The target was 2-iminobutanoate/2-iminopropanoate deaminase: MSSLVRKVISTAKAPAAIGPYSQAVQVDRTVYVSGQVGLDPSSGKLVPGGVVEETKQALTNMGEILKAAGCDFTNVVKTTVLLADMNDFTTVNEIYKQYFKSNFPARAAYQVAALPLGSRVEIEAIAVQGPLSIATL

The starting binder was a nanobody: EVQLVESGGGLVQPGRSLTLSCAASGFSVSTNVMGWYRQAPGKQRELVAAIGGDNIFYADSVKGRFTISRDNAKNSIYLQMNSLRPEDTALYYCAAGPDILTWKYWGQGTQVTVSS

The site consisted mostly of target loops: A16 to Y21, G35 and V37, P41 to K45, and P116 and L117, with E122 on a strand. Numbering runs sequentially along each chain and follows no antibody scheme. All structures and binding outcomes here were predicted by a model, and none was measured. Each step mutated the incumbent, meaning the best nanobody so far.

## Step 1: Y58N

Predicted binding for the Y58N variant came out level with the starting design. The binder's Y58, in CDR2, had only grazed target S42, and asparagine made no lasting contact, so there was probably little to lose. The starting design remained the incumbent.

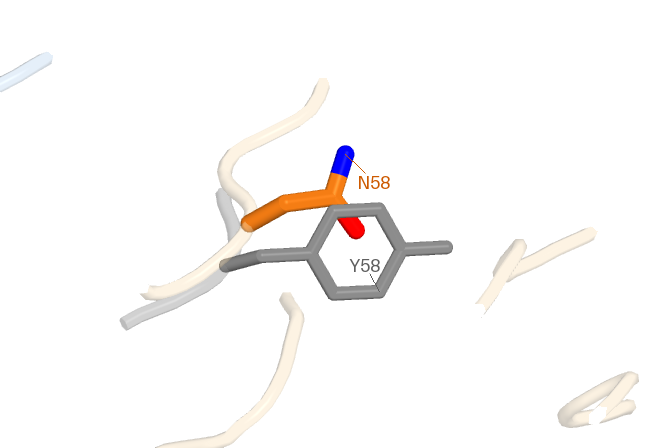
Y58N, with the old side chain gray and the new one orange; target residues are blue in close-ups, but none is near enough to appear here. Only one of the repeated predictions is pictured each time, with dashes for its possible hydrogen bonds; the text goes by what most predictions agree on, which may be fewer bonds.

## Step 2: N55K and I56T

The N55K/I56T mutant was expected to bind more avidly than the incumbent. In CDR2, N55 had only brushed target A17 and I18, whereas lysine hydrogen-bonded to the A17 backbone and lay against I18. Binder position 56 stayed at the fringe of target I18. Lysine's longer reach is a plausible explanation, though the mutations were not tested separately. Both were carried forward.

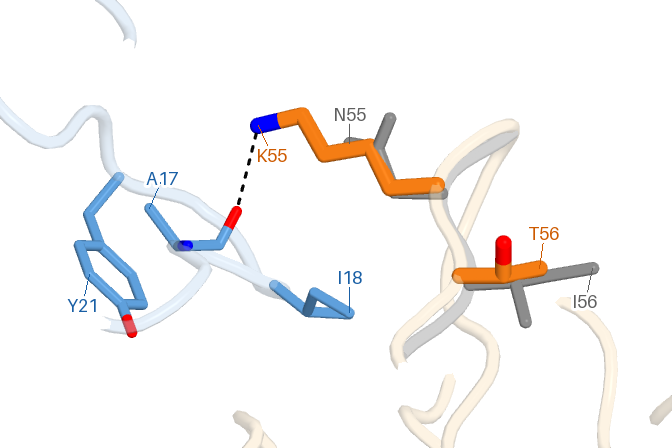
N55K and I56T beside target A17, I18 and Y21.

## Step 3: F57H and Y58L

F57H with Y58L: a worse predicted binder. In CDR2, F57 had rested on target A16 and G44. Histidine touched A16 and I18 instead, while L58 found no stable partner. The binder's K55 gained a hydrogen bond to the target Y21 backbone, but framework D60 lost its backbone bond to target S42. A looser hold on that loop may explain the loss, and the pair was dropped.

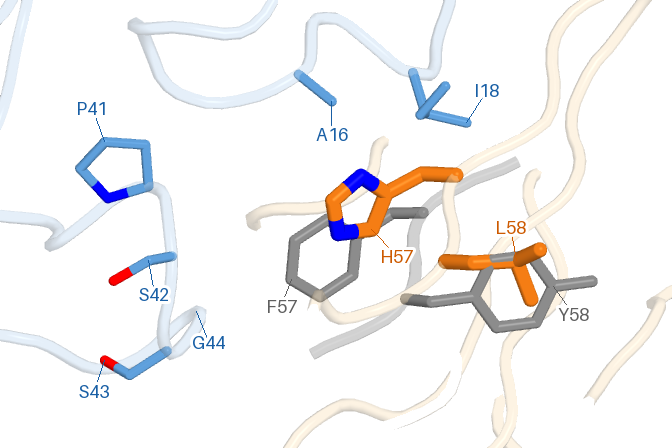
F57H and Y58L with target A16, I18 and P41 to G44.

## Step 4: D99Y

The D99Y mutation severely compromised predicted affinity. D99, in CDR3, had sat against target Y21, and with tyrosine there the model could not place the nanobody reliably. A bulky ring may not fit where the small, charged aspartate did. D99 stayed.

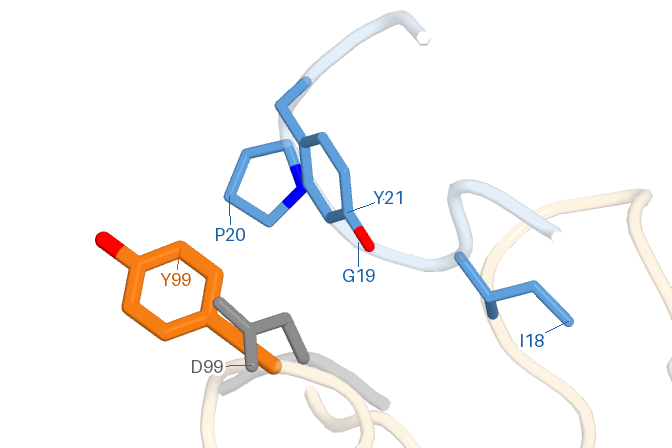
D99Y laid onto the earlier design's pose, with target I18, G19, P20 and Y21.

## Step 5: K55M and P98R

The computed consequence of K55M with P98R was weakened binding. Methionine still leaned on target I18 but could not donate lysine's hydrogen bond to the A17 backbone. In CDR3, arginine skimmed target G19 and P20 just as proline had. A new salt bridge between binder E46 and target K45 did not rescue the pair, and neither mutation was kept.

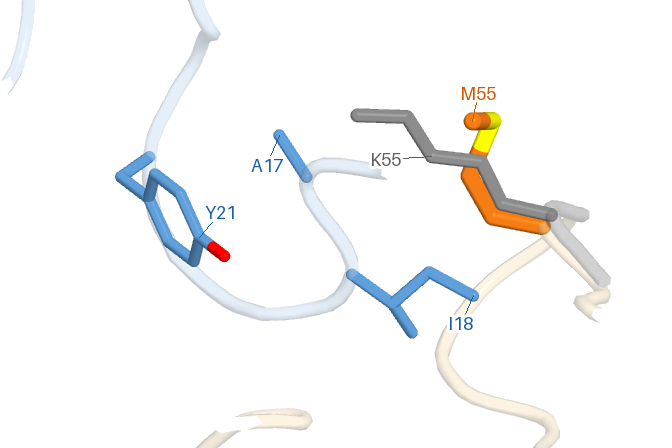
K55M near target A17, I18 and Y21.

## Step 6: K55Q

For K55Q, the modelled result was parity with the incumbent. Glutamine preserved both the hydrogen bond to the target A17 backbone and the contact with I18. This suggests that a long hydrogen-bond donor mattered more here than a positive charge. The incumbent kept its lysine.

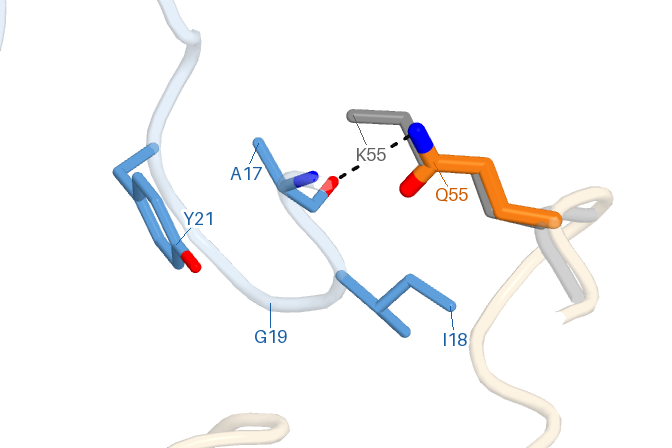
K55Q with target A17, I18, G19 and Y21.

## Step 7: L101R

The L101R mutant was predicted to bind more tightly than the incumbent. Leucine at this CDR3 position had rested on target P116. Arginine kept that contact, reached target L117, hydrogen-bonded to the G35 backbone and formed a salt bridge with E122. Binder F57 also picked up target I18.

Arginine seems suited to this mixed surface, with a hydrocarbon stem for the nonpolar residues and a charged tip for the polar groups. L101R joined the incumbent.

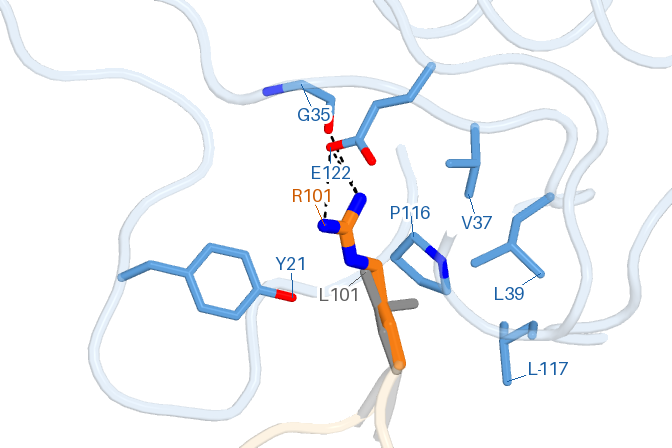
L101R among target G35, V37, P116, L117 and E122.

## Step 8: K55I and F57L

K55I with F57L: a far worse binder in the prediction. Both new CDR2 side chains lay against target I18, but position 55 lost its hydrogen bond to target A17, and position 57 its contact with A16. Binder D60 also lost its backbone bond to target S42, and binder R101 left target L117. Nonpolar contact with I18 apparently could not replace this wider network. The pair was discarded.

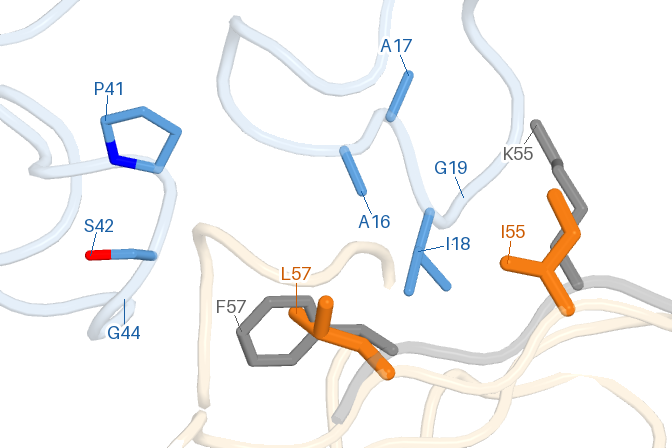
K55I and F57L with target A16 to G19, P41, S42 and G44.

## Step 9: V33L and G52D

Together, V33L and G52D sharply reduced computed affinity. In CDR1, leucine met target I18 as valine had. In CDR2, glycine had grazed target I18, and aspartate extended that light contact to G19 and P20. Binder F57 lost target A16. Extra bulk or an unpaired charge may have disturbed the fit around this loop, and both mutations were left behind.

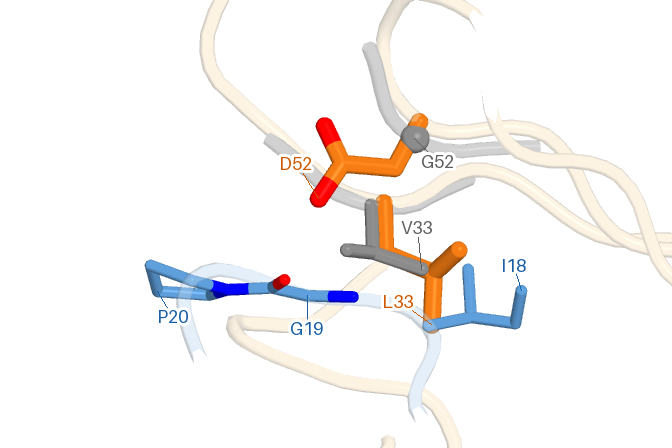
V33L and G52D beside target I18, G19 and P20.

## Step 10: T56V and I100L

The predicted consequence of T56V with I100L was greatly weakened binding. Binder position 56 still only brushed target I18, and in CDR3, L100 kept isoleucine's packing and backbone hydrogen bond with that residue. Binder F57 lost target A16, while binder R101 gained a backbone bond to target L117. These small shifts do not explain so large a drop. The incumbent stood.

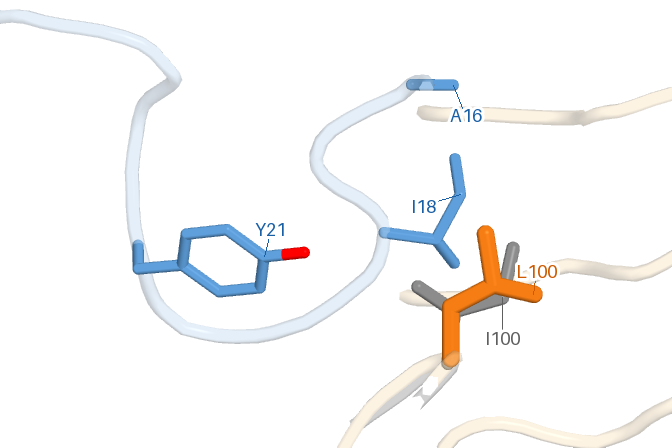
I100L with target A16, I18 and Y21.

## Step 11: D99L

Modelled binding for the D99L variant showed a large loss relative to the incumbent. Aspartate's contact with target Y21 gave way to a complex with no dependable arrangement. Leucine is branched like aspartate but nonpolar, which hints that shape alone was not enough. D99 was retained.

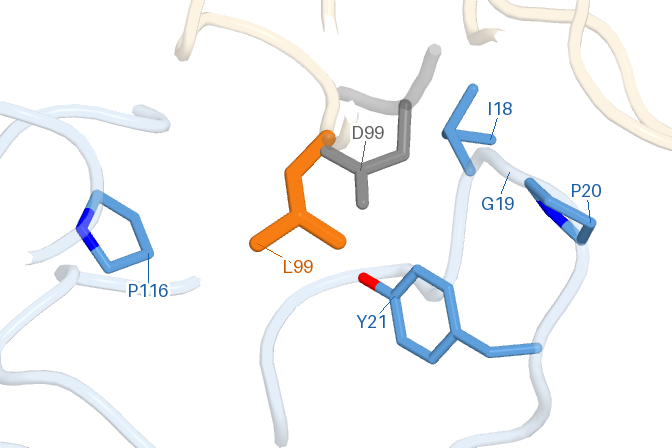
D99L with target I18 to Y21 and P116.

## Step 12: V33N and K55A

The V33N/K55A mutant was expected to bind far less avidly than the incumbent. It made a nonpolar neighbor of target I18 polar and removed the side chain that bonded to target A17. Either change could have hurt, but the model gave no trustworthy complex to inspect. Neither was adopted.

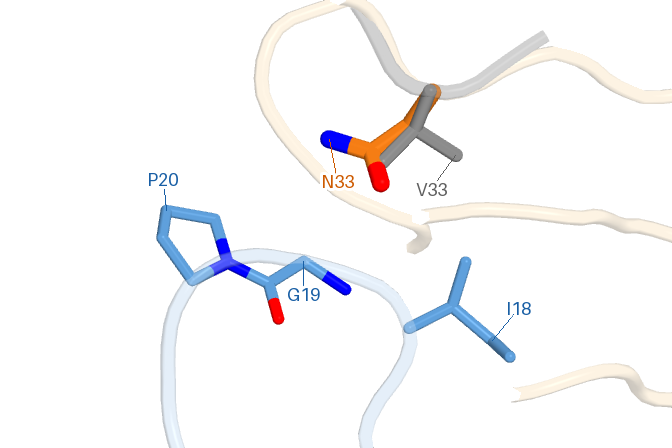
V33N near target I18, G19 and P20.

## Step 13: P98S

P98S: essentially no change in predicted binding. Serine, like proline, made only glancing contact with target G19 and P20, and binder R101 added a contact with target L39. The rigid proline ring seemed dispensable at this point in CDR3, but without a gain the incumbent kept it.

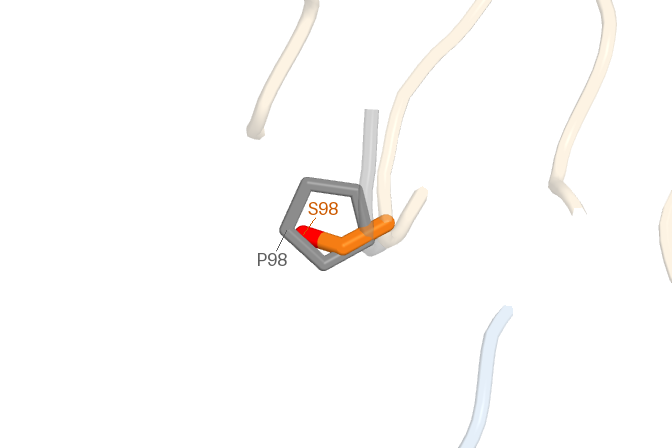
P98S, with no target residue near enough to be shown.

## Step 14: F57Y and D99E

The F57Y and D99E mutations together cut modelled affinity steeply. Tyrosine kept the contacts with target A16 and I18 and added a hydrogen bond to the G44 backbone, while glutamate still met target Y21. However, binder R101 lost its salt bridge to target E122. Two conservative changes may thus have upset a valuable interaction elsewhere, though neither can be singled out. The pair was rejected.

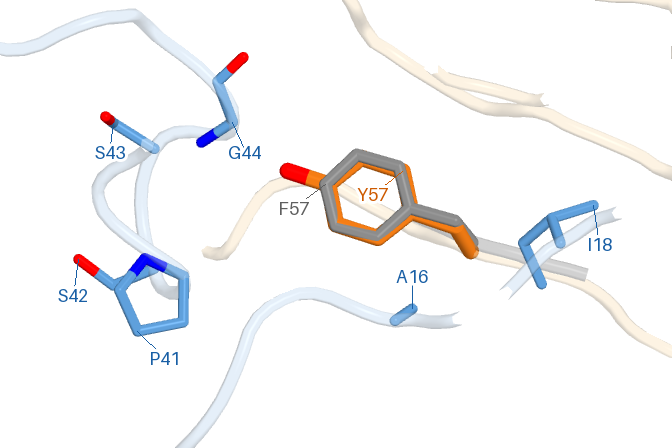
F57Y with target A16, I18 and P41 to G44.

## Step 15: D99Y and R101W

The expected consequence of D99Y with R101W was much weaker binding. The model settled on no reliable placement. Tryptophan cannot reproduce arginine's salt bridge to target E122, but D99Y had already been very damaging alone, so tryptophan's share is unclear. The incumbent was unchanged.

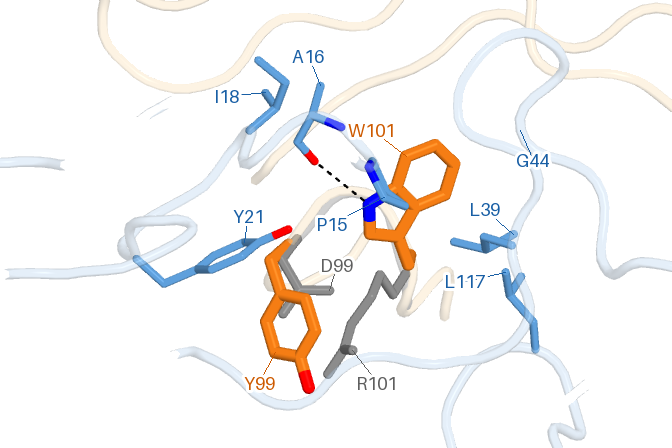
D99Y and R101W with target residues including A16, I18, Y21 and L117.

## Step 16: K55L and R101W

For the K55L/R101W variant, computed binding fell far below the incumbent's. Again there was no convincing complex. The pair replaced the binder's partners for the target A17 backbone and for target E122 with largely nonpolar side chains, plausibly removing two anchors at once. Both mutations were set aside.

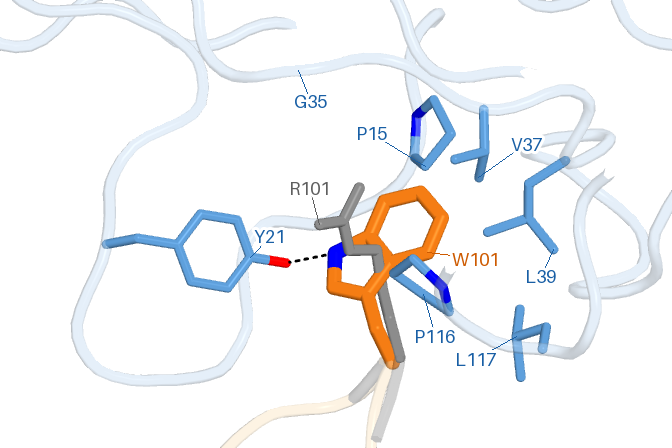
R101W with target residues including Y21, G35, V37, P116 and L117.

## Step 17: A59P

The A59P mutant was predicted to bind more avidly than the incumbent. In CDR2, alanine had hovered at the edge of target S42 and S43. Proline settled against S43, and binder F57 regained contact with target G44. The ring offers more surface and may also steady the backbone next to binder D60, which bonded to target S42. A59P was kept.

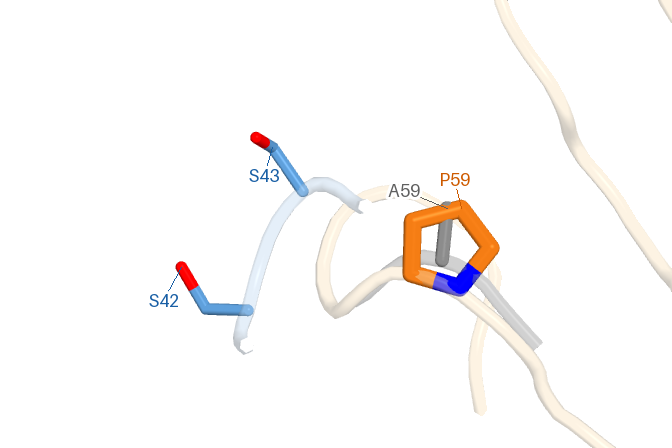
A59P beside target S42 and S43.

## The final design

The best design overall carried N55K, I56T, A59P and L101R: EVQLVESGGGLVQPGRSLTLSCAASGFSVSTNVMGWYRQAPGKQRELVAAIGGDKTFYPDSVKGRFTISRDNAKNSIYLQMNSLRPEDTALYYCAAGPDIRTWKYWGQGTQVTVSS

It was predicted to bind far better than the starting nanobody, and its interface was modelled with confidence.

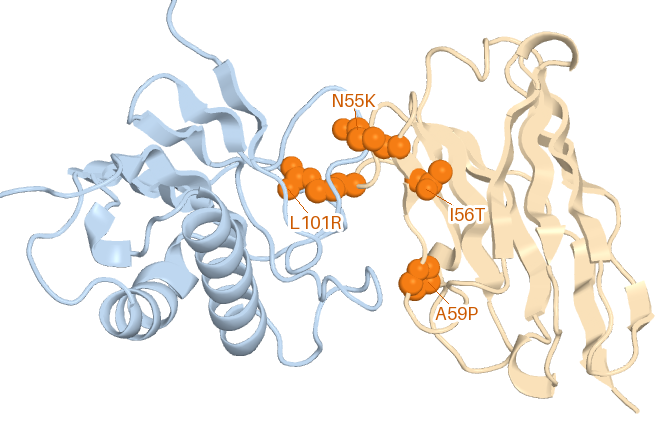
The whole final complex, with the target pale blue, the binder pale orange and the side chains that differ from the start as orange spheres.

## What this target wants

The predictions favored a binder that surrounds target I18 and anchors itself on either side. Binder V33, F57 and I100 supplied the nonpolar surface around I18, and I100 also bonded to its backbone. Binder position 55 did best with a long hydrogen-bond donor, lysine or glutamine, that could reach the target A17 backbone.

In CDR3, the model preferred aspartate at 99 against target Y21, and arginine at 101 to engage target G35, P116, L117 and E122. Along the target's P41 to K45 loop, it favored proline at binder position 59, supported by the backbone bond from binder D60 to target S42 and the salt bridge from binder E46 to target K45. Binder positions 58 and 98 made little contact, and each tolerated a small polar replacement.

The predictions argued most directly against tyrosine or leucine at 99. They also disfavored nonpolar residues at 55, tryptophan at 101, aspartate at 52 and even conservative swaps at 33, 57 and 100, although those warnings all rest on paired mutations.